Nanobody design against a fish Ig-like protein

The nanobody covers a surface made of loops and adjoining strands on an Ig-like domain-containing protein from Percomorphaceae, with aromatic, basic and acidic side chains close together. Every structure and outcome here comes from computational prediction, with nothing measured in the laboratory.

Target sequence: MDITALCTVLAVLRVLPNRSQFFQYETVSLSCGQQEEWRVKRNTSKNINKECFTSRNGTNESLCFIDDLYPSDSGVYWCESAEGECRDAVTITVTRGSVILESPVLPVMEGDDVTLRCTNRTPSASNLTDFYKDGFLIRSSSTGNMTIHNASQSDEGVYKCNISGVGQSPDSWLIVRGEICPKIYFYNVFCAGLLSNNAKIELNL

Starting nanobody: DVQLQESGGGLVQAGGSLRLSCAASGSISSFLGVGWWRQAPGKEREFVARINIRGSIKLADSVKGRFTISIDSAENTLALQMNRLKPEDTAVYYCFADDDGEYWGQGTQVTVSS

The predicted pose of the binder on its target:
């Protein structure tokens, strides 16, 4: 029995907006608001294992606020404690391209409805949009939206979209988690185990 | 290539107002970002204001509450309304656009006399 199928750790990391893909010059805010000593850390092309800190908010949360995103801000972001414990690694992608996939960057719960939006840099009349999961076409849409109803672990995977005559998005990893886990099982996860392209974490039990 | 043409610069007394305009050869609504930078004599070019692809506005702290940036989609122009001008605002103002690369206008001189 896979322990990750049994439960999900409450996220320490907050990402606003909750998506993995951004156009250049967009804004993202990250924080680790559950404990005051947790900090946002990142691996990007210019910032290897570096804290991202802008300010503290009114509840004394450490904020990583990036008002103008650049492709060089693409990378892995996570929460790290003073003891070197890591949680909630996510991948942020910043593109200069014409298309992004708006998909949750934080894990979604089993049973949730999840809407993916394929966004053209230039608003235009409707174009046929194709959604891919793990390299396979799964949906064609004239609205640019796709809703996964009652998400299950089989919906987990790598998604991208293509807008006909425009282009395709980068890949985005959709993570689906089960019920909330008891907190004790997640203190054994260290930062070295969280730094991966898919941000998927297996518990060692 | 995107071509940018500024207009509206000039001489104004402190406390006065000017409105800069920037005409673009490409559709401004499709750019990753559009904005204004300025360069005072002997200084590096500094950020003034921009609008991103989402329509979100960023202003330099030194101009907040005094300057307003906007797009006129019908005329395909970018505007900078500058109010309560100070001598420190004296600079060449450059229109900036980012599409498939960075594009700059020729600049327009703004001079604020005391």
């Amino acid at each position: 029995m896979d322990i990750t199928a049994l439960c999900t750790v409450l996220a320490v990391l907050r990402v606003l907006p909750n998506r993995s893909q951004f156009f250049q010059y967009e804004t993202v805010s990250l924080s680790c608001g559950q404990q005051e000593e947790w900090r946002v850390k990142r691996n990007t092309s210019k910032n290897i294992n570096k804290e991202c800190f802008t300010s503290r908010n009114g509840t004394n949360e450490s904020l990583c606020f990036i008002d103008d995103l650049y492709p060089s801000d693409s990378g892995v972001y996570w929460c790290e404690s003073a003891e070197g414990e890591c949680r909630d690694a996510v991948t942020i992608t910043v593109t200069r391209g014409s298309v992004i996939l708006e998909s949750p960057v934080l894990p979604v719960m089993e049973g949730d409805d999840v809407t993916l939006r394929c966004t053209n840099r230039t608003p235009s009349a409707s174009n046929l949009t194709d959604f891919y999961k793990d390299g396979f076409l799964i949906r064609s849409s004239s609205t640019g939206n796709m809703t996964i109803h009652n998400a299950s672990q089989s919906d987990e995977g790598v998604y991208k979209c293509n807008i006909s005559g425009v282009g395709q998005s980068p890949d985005s990893w959709l993570i689906v988690r089960g019920e909330i886990c008891p907190k004790i099982y997640f203190y054994n996860v260290f930062c070295a185990g969280l730094l991966s392209n898919n941000a998927k974490i297996e518990l060692n039990l | 290539d995107v071509q940018l043409q500024e207009s509206g610069g000039g001489l104004v007394q402190a406390g006065g107002s000017l409105r800069l305009s920037c005409a673009a050869s490409g559709s401004i609504s499709s750019f990753l970002g559009v904005g204004w930078w300025r360069q005072a004599p002997g200084k590096e070019r500094e950020f003034v204001a921009r609008i991103n692809i989402r329509g979100s506005i960023k202003l330099a702290d030194s101009v907040k509450g005094r300057f307003t940036i906007s797009i006129d989609s019908a005329e395909n122009t970018l505007a900078l309304q500058m109010n309560r001008l100070k001598p420190e605002d004296t600079a060449v103002y450059y229109c900036f656009a980012d599409d498939d690369g960075e594009y700059w206008g020729q600049g327009t001189q703004v001079t604020v006399s005391s």

Residues are numbered sequentially along each chain, without an antibody numbering scheme. All replacements are in the binder, and each design is built from and compared with the current lead, initially the starting nanobody.

1. Binder L32 in CDR1 packs against target F23, Y25, R96 and R121, while binder D98 in CDR3 packs against and hydrogen-bonds to target Y25 and forms a salt bridge with target R96. What happens with L32D and D98Y together? The result is a large predicted loss, with no reliable binding arrangement. Placing a charge against aromatic rings and removing a salt bridge could both be costly.

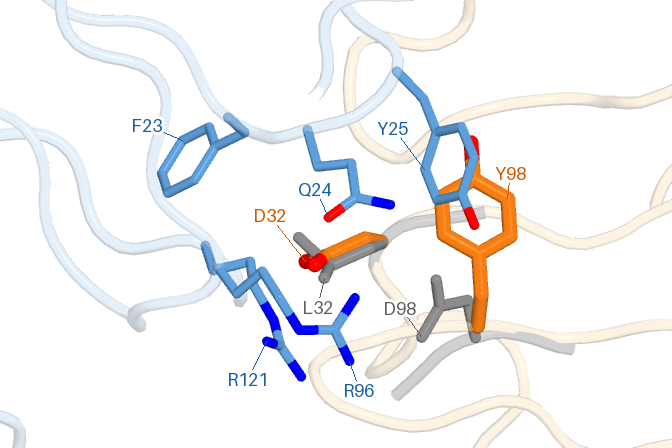
L32D and D98Y overlaid on the earlier pose, with old side chains gray, new ones orange, and target F23, Y25, R96 and R121 blue. Only one of the repeated predictions is pictured each time, with dashes for its possible hydrogen bonds; the text follows the consensus of the predictions, so the two can differ.

2. Binder G33, also in CDR1, only grazes target Y25. How does G33V fare alongside L32D, which again replaces the leucine lying against the target's rings? A large predicted loss follows, and the binder's position is uncertain. L32D is the common suspect so far, though valine's own effect is unknown.

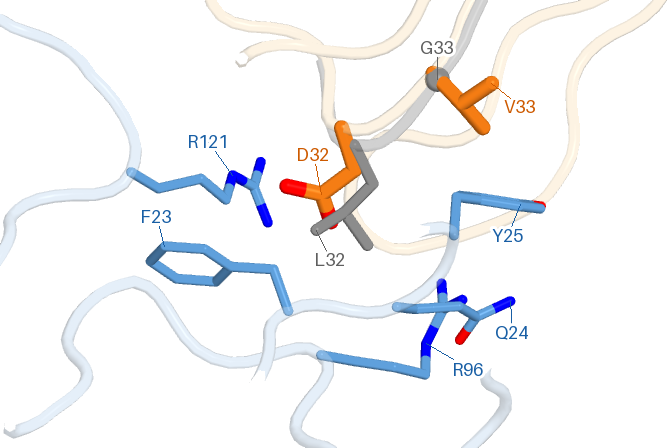
L32D and G33V overlaid on the earlier pose, near target F23, Y25, R96 and R121.

3. What does G33A alone do at that faint contact with target Y25? It brings a predicted gain and becomes the current lead. Binder A33 now packs against the tyrosine, suggesting that its methyl group fills a small gap.

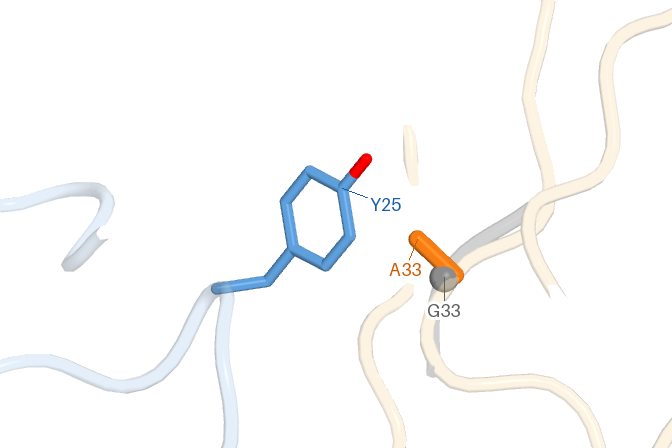
G33A beside target Y25.

4. Binder I53 in CDR2 rests on target F23 and R121, and binder G101 in CDR3 hardly reaches target R96. What comes of I53L with G101L? The pair gives a predicted loss. Binder L53 keeps only the F23 contact, and L101 adds little. Target R121 loses its bonds to the binder's S30 backbone and D99, though it gains a salt bridge with binder D100. Binder K58 also loses a salt bridge to target D67 while packing against D68. Isoleucine's shape may better support the contacts around R121, but neither replacement is isolated.

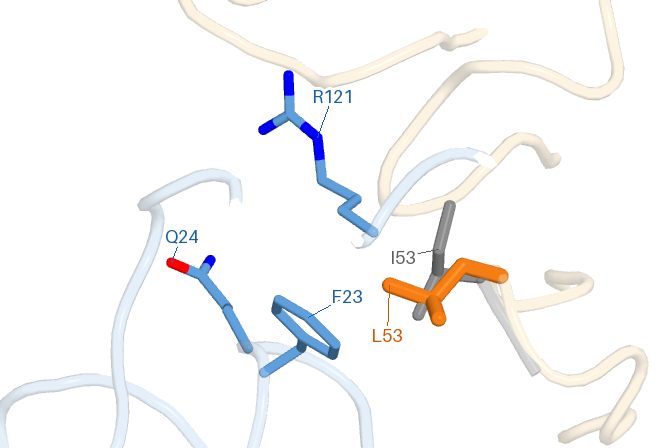
I53L near target F23, Q24 and R121.

5. Binder D99 in CDR3 forms a salt bridge with target R121. How does D99S compare? The prediction is essentially unchanged, so the current lead stays. Serine only brushes target R96 and R121, which suggests that this salt bridge is dispensable.

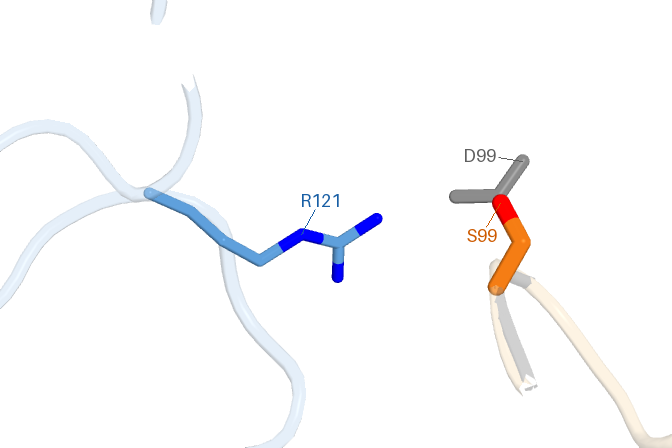
D99S beside target R121.

6. Suppose D99N replaces that same salt-bridging aspartate, while G101K replaces the glycine at the edge of target R96. What follows? This design is a predicted gain, and both replacements enter the current lead. Binder N99 hydrogen-bonds to target R121, and binder D100 gains a backbone hydrogen bond with target R96. Since K101 makes little contact, a better-seated CDR3 loop is a plausible reason, with the credit undivided.

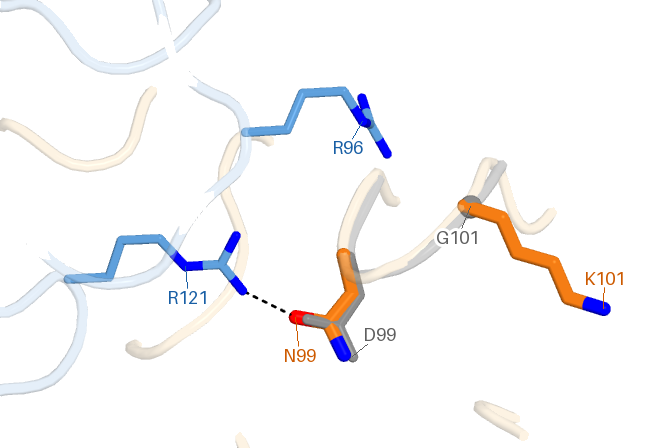
D99N and G101K near target R96 and R121.

7. With binder L32 lying against target F23, Y25, R96 and R121, what is the effect of L32K? On its own it causes a large predicted loss, leaving no dependable model of the complex. Lysine probably suits this spot poorly because it brings a positive charge among two rings and two arginines.

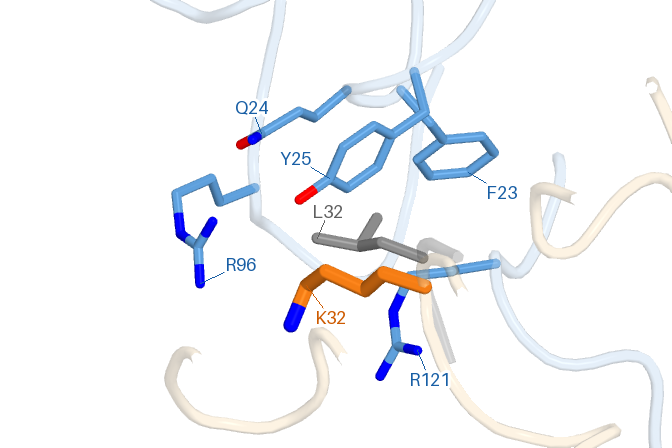
L32K near target F23, Y25, R96 and R121.

8. Binder D100 in CDR3 has a backbone hydrogen bond with target R96. How does D100W turn out? The predicted loss is large, and the binder cannot be placed with confidence. Tryptophan may crowd the loop, and it removes a negative charge near the target's arginines.

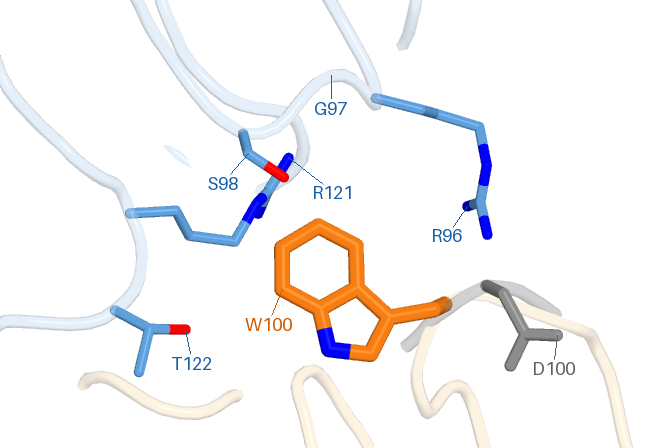
D100W near target R96, S98, R121 and T122.

9. Binder L32 and D98 both contact target Y25 and R96, with the leucine also reaching F23 and R121. What about L32I with D98F? Here too there is a large predicted loss and no trustworthy pose. Isoleucine preserves hydrophobicity but changes shape, while phenylalanine cannot make aspartate's hydrogen bond or salt bridge. Either could be responsible.

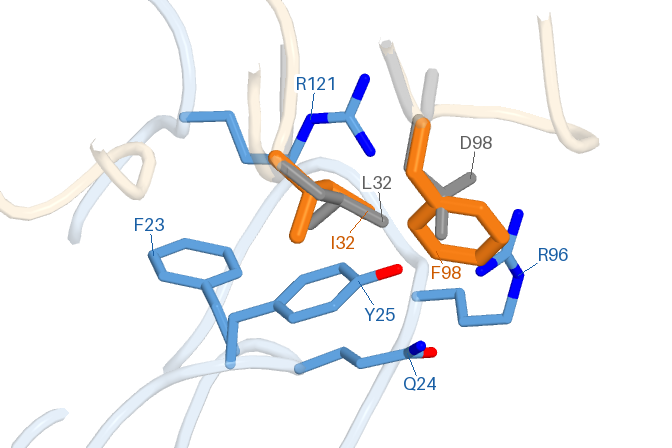
L32I and D98F overlaid on the earlier pose, near target F23, Y25, R96 and R121.

10. Binder R54 in CDR2 forms salt bridges with target E26 and E102, despite the nearby positive charge of target R19. Binder F96 in CDR3 just skims target Y25. What do R54Q and F96Y do together? They produce a large predicted loss. Binder Q54 packs against and hydrogen-bonds to target E26, but both salt bridges are gone, and Y96 remains marginal. Binder L32 and I53 also lose contact with target F23. The missing charge is a plausible cause, though F96Y may contribute.

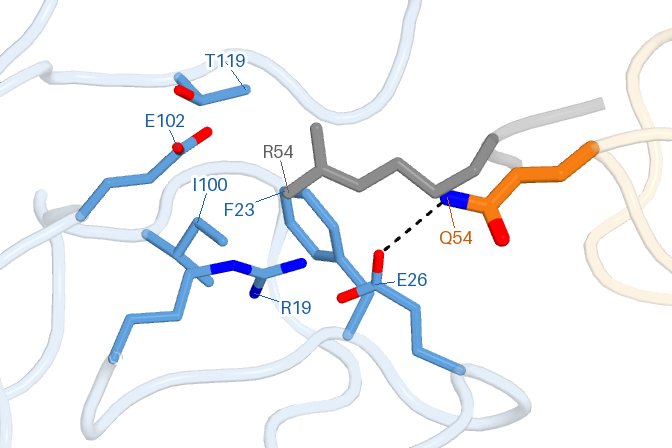
R54Q near target R19, F23, E26 and E102.

11. Binder N99 hydrogen-bonds to target R121, which binder L32 also contacts along with target F23, Y25 and R96. How do L32E and N99D perform? A large predicted loss results, with the binding position unresolved. Earlier leads accommodate D99, so suspicion falls mainly on placing glutamate against the aromatic rings.

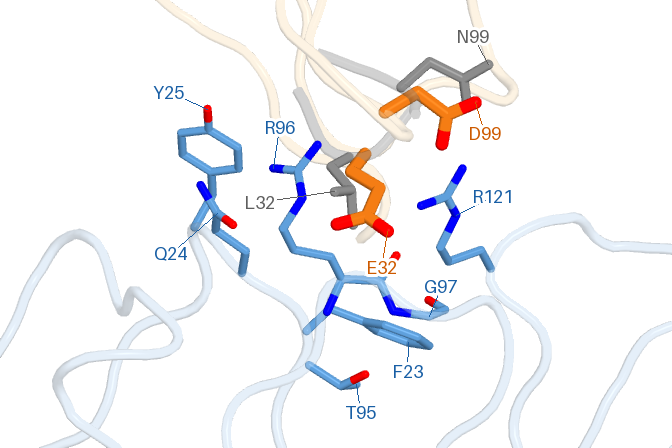
L32E and N99D overlaid on the earlier pose, near target F23, Y25, R96 and R121.

12. What if L32F puts a ring where leucine meets target F23, Y25, R96 and R121? The outcome is a predicted loss, milder than with lysine. Binder F32 packs against the same residues, so the contacts do not explain it. The site may prefer leucine's size and shape.

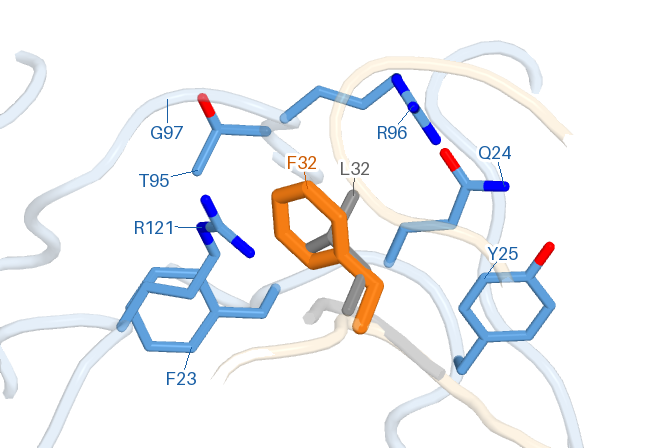
L32F near target F23, Y25, R96 and R121.

13. Take L32D, at the leucine against target F23, Y25, R96 and R121, with N99D, at the asparagine bonded to R121. How does this design do? It suffers a large predicted loss and has no convincing pose. The neighboring target arginines apparently cannot compensate for an acid displacing leucine, although L32D never appears alone.

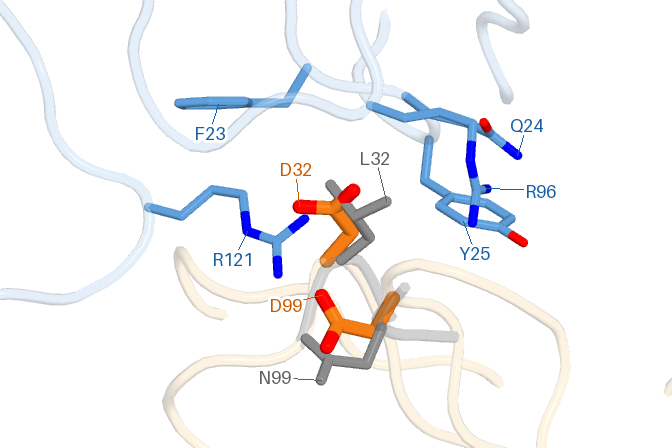
L32D and N99D overlaid on the earlier pose, near target F23, Y25, R96 and R121.

14. Binder N52 in CDR2 packs against target Y25 and hydrogen-bonds to its backbone, while binder F96 scarcely meets that tyrosine. What happens with N52S and F96Y? The model predicts a large loss. Binder S52 keeps the packing without the hydrogen bond, and Y96 stays peripheral. Binder R50 gains packing against target Y25, but binder L32, K58 and D100 lose contacts with target F23, D67 and R96, respectively. Serine may be too short for the bond, yet both F96Y designs lose the L32 contact with F23, so that replacement is also suspect.

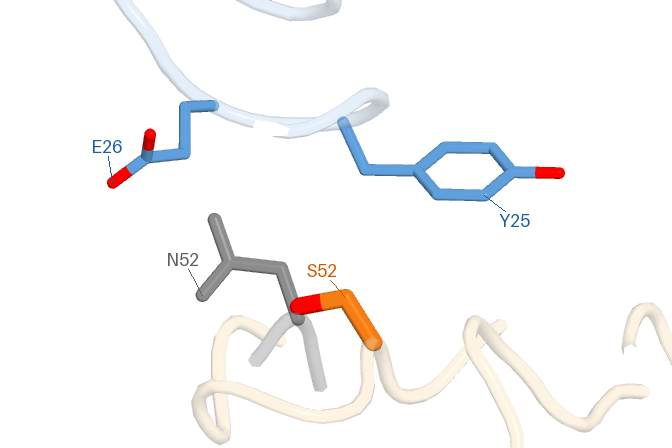
N52S near target Y25 and E26.

15. Neither binder S27 in CDR1 nor binder S56 in CDR2 has a lasting contact with the target. What do S27Y and S56R bring? Together they yield a predicted gain and join the current lead. Binder Y27 packs against target P123. Binder R56 forms salt bridges with target D67 and D68 and hydrogen-bonds to T27 and the D67 backbone. Binder R50 gains packing against target Y25, while binder K58 loses packing against D67. The longer side chains seem to extend the interface, matching ring to proline and positive charge to acids, but their separate shares are unknown.

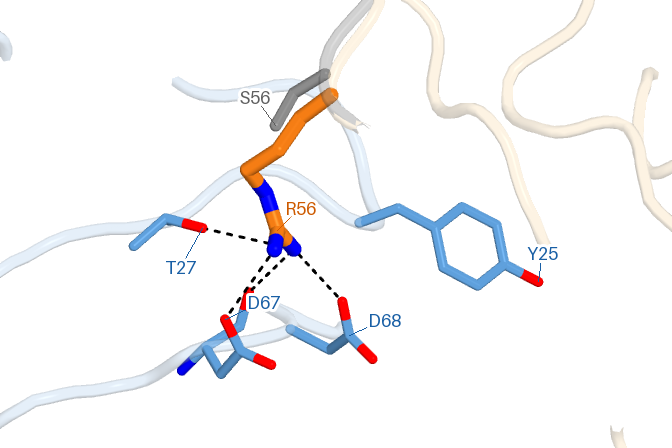
S56R near target Y25, T27, D67 and D68.

16. What does D100Y do where the binder's backbone bonds to target R96? It leads to a predicted loss, even though binder Y100 keeps that bond and adds a hydrogen bond to target S98. The contacts do not account for this. As with tryptophan, added bulk or the missing negative charge may matter.

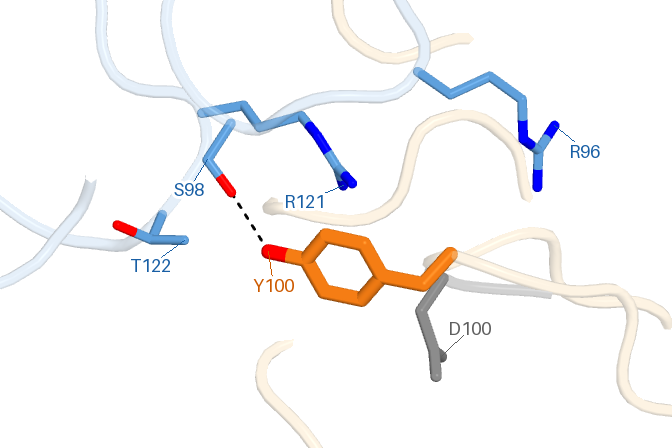
D100Y near target R96, S98, R121 and T122.

Design 15 is the best overall, carrying S27Y, G33A, S56R, D99N and G101K. It shows a large predicted gain over the start and a confidently modelled interface.

Final nanobody: DVQLQESGGGLVQAGGSLRLSCAASGYISSFLAVGWWRQAPGKEREFVARINIRGRIKLADSVKGRFTISIDSAENTLALQMNRLKPEDTAVYYCFADNDKEYWGQGTQVTVSS

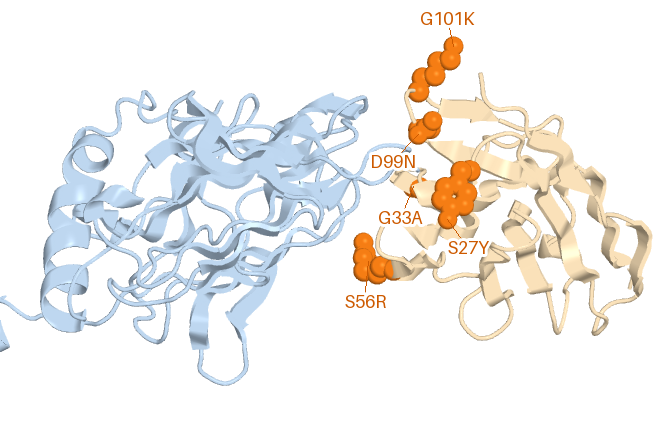
The whole final complex, with the target pale blue, the binder pale orange, and side chains that differ from the start as orange spheres.

For this target, the predictions favor close nonpolar packing around its F23 and Y25, supplied by binder L32, A33 and I53, with binder N52 bonding to the Y25 backbone. They favor positive side chains facing the target's acids: binder R54 toward E26 and E102, and binder R50, R56 and K58 toward the D67 and D68 patch. Around target R96 and R121, they favor compact acidic or polar residues, namely binder D98, N99 and D100, with no need for a charge at 99. At the rim, binder Y27 offers a ring to target P123.

The predictions weigh against charge or a larger ring at binder position 32, and against bulky aromatics at binder position 100. Aromatics at binder position 98, F96Y, and replacements of binder N52, I53 or R54 also call for caution, though their predicted losses all come from paired changes.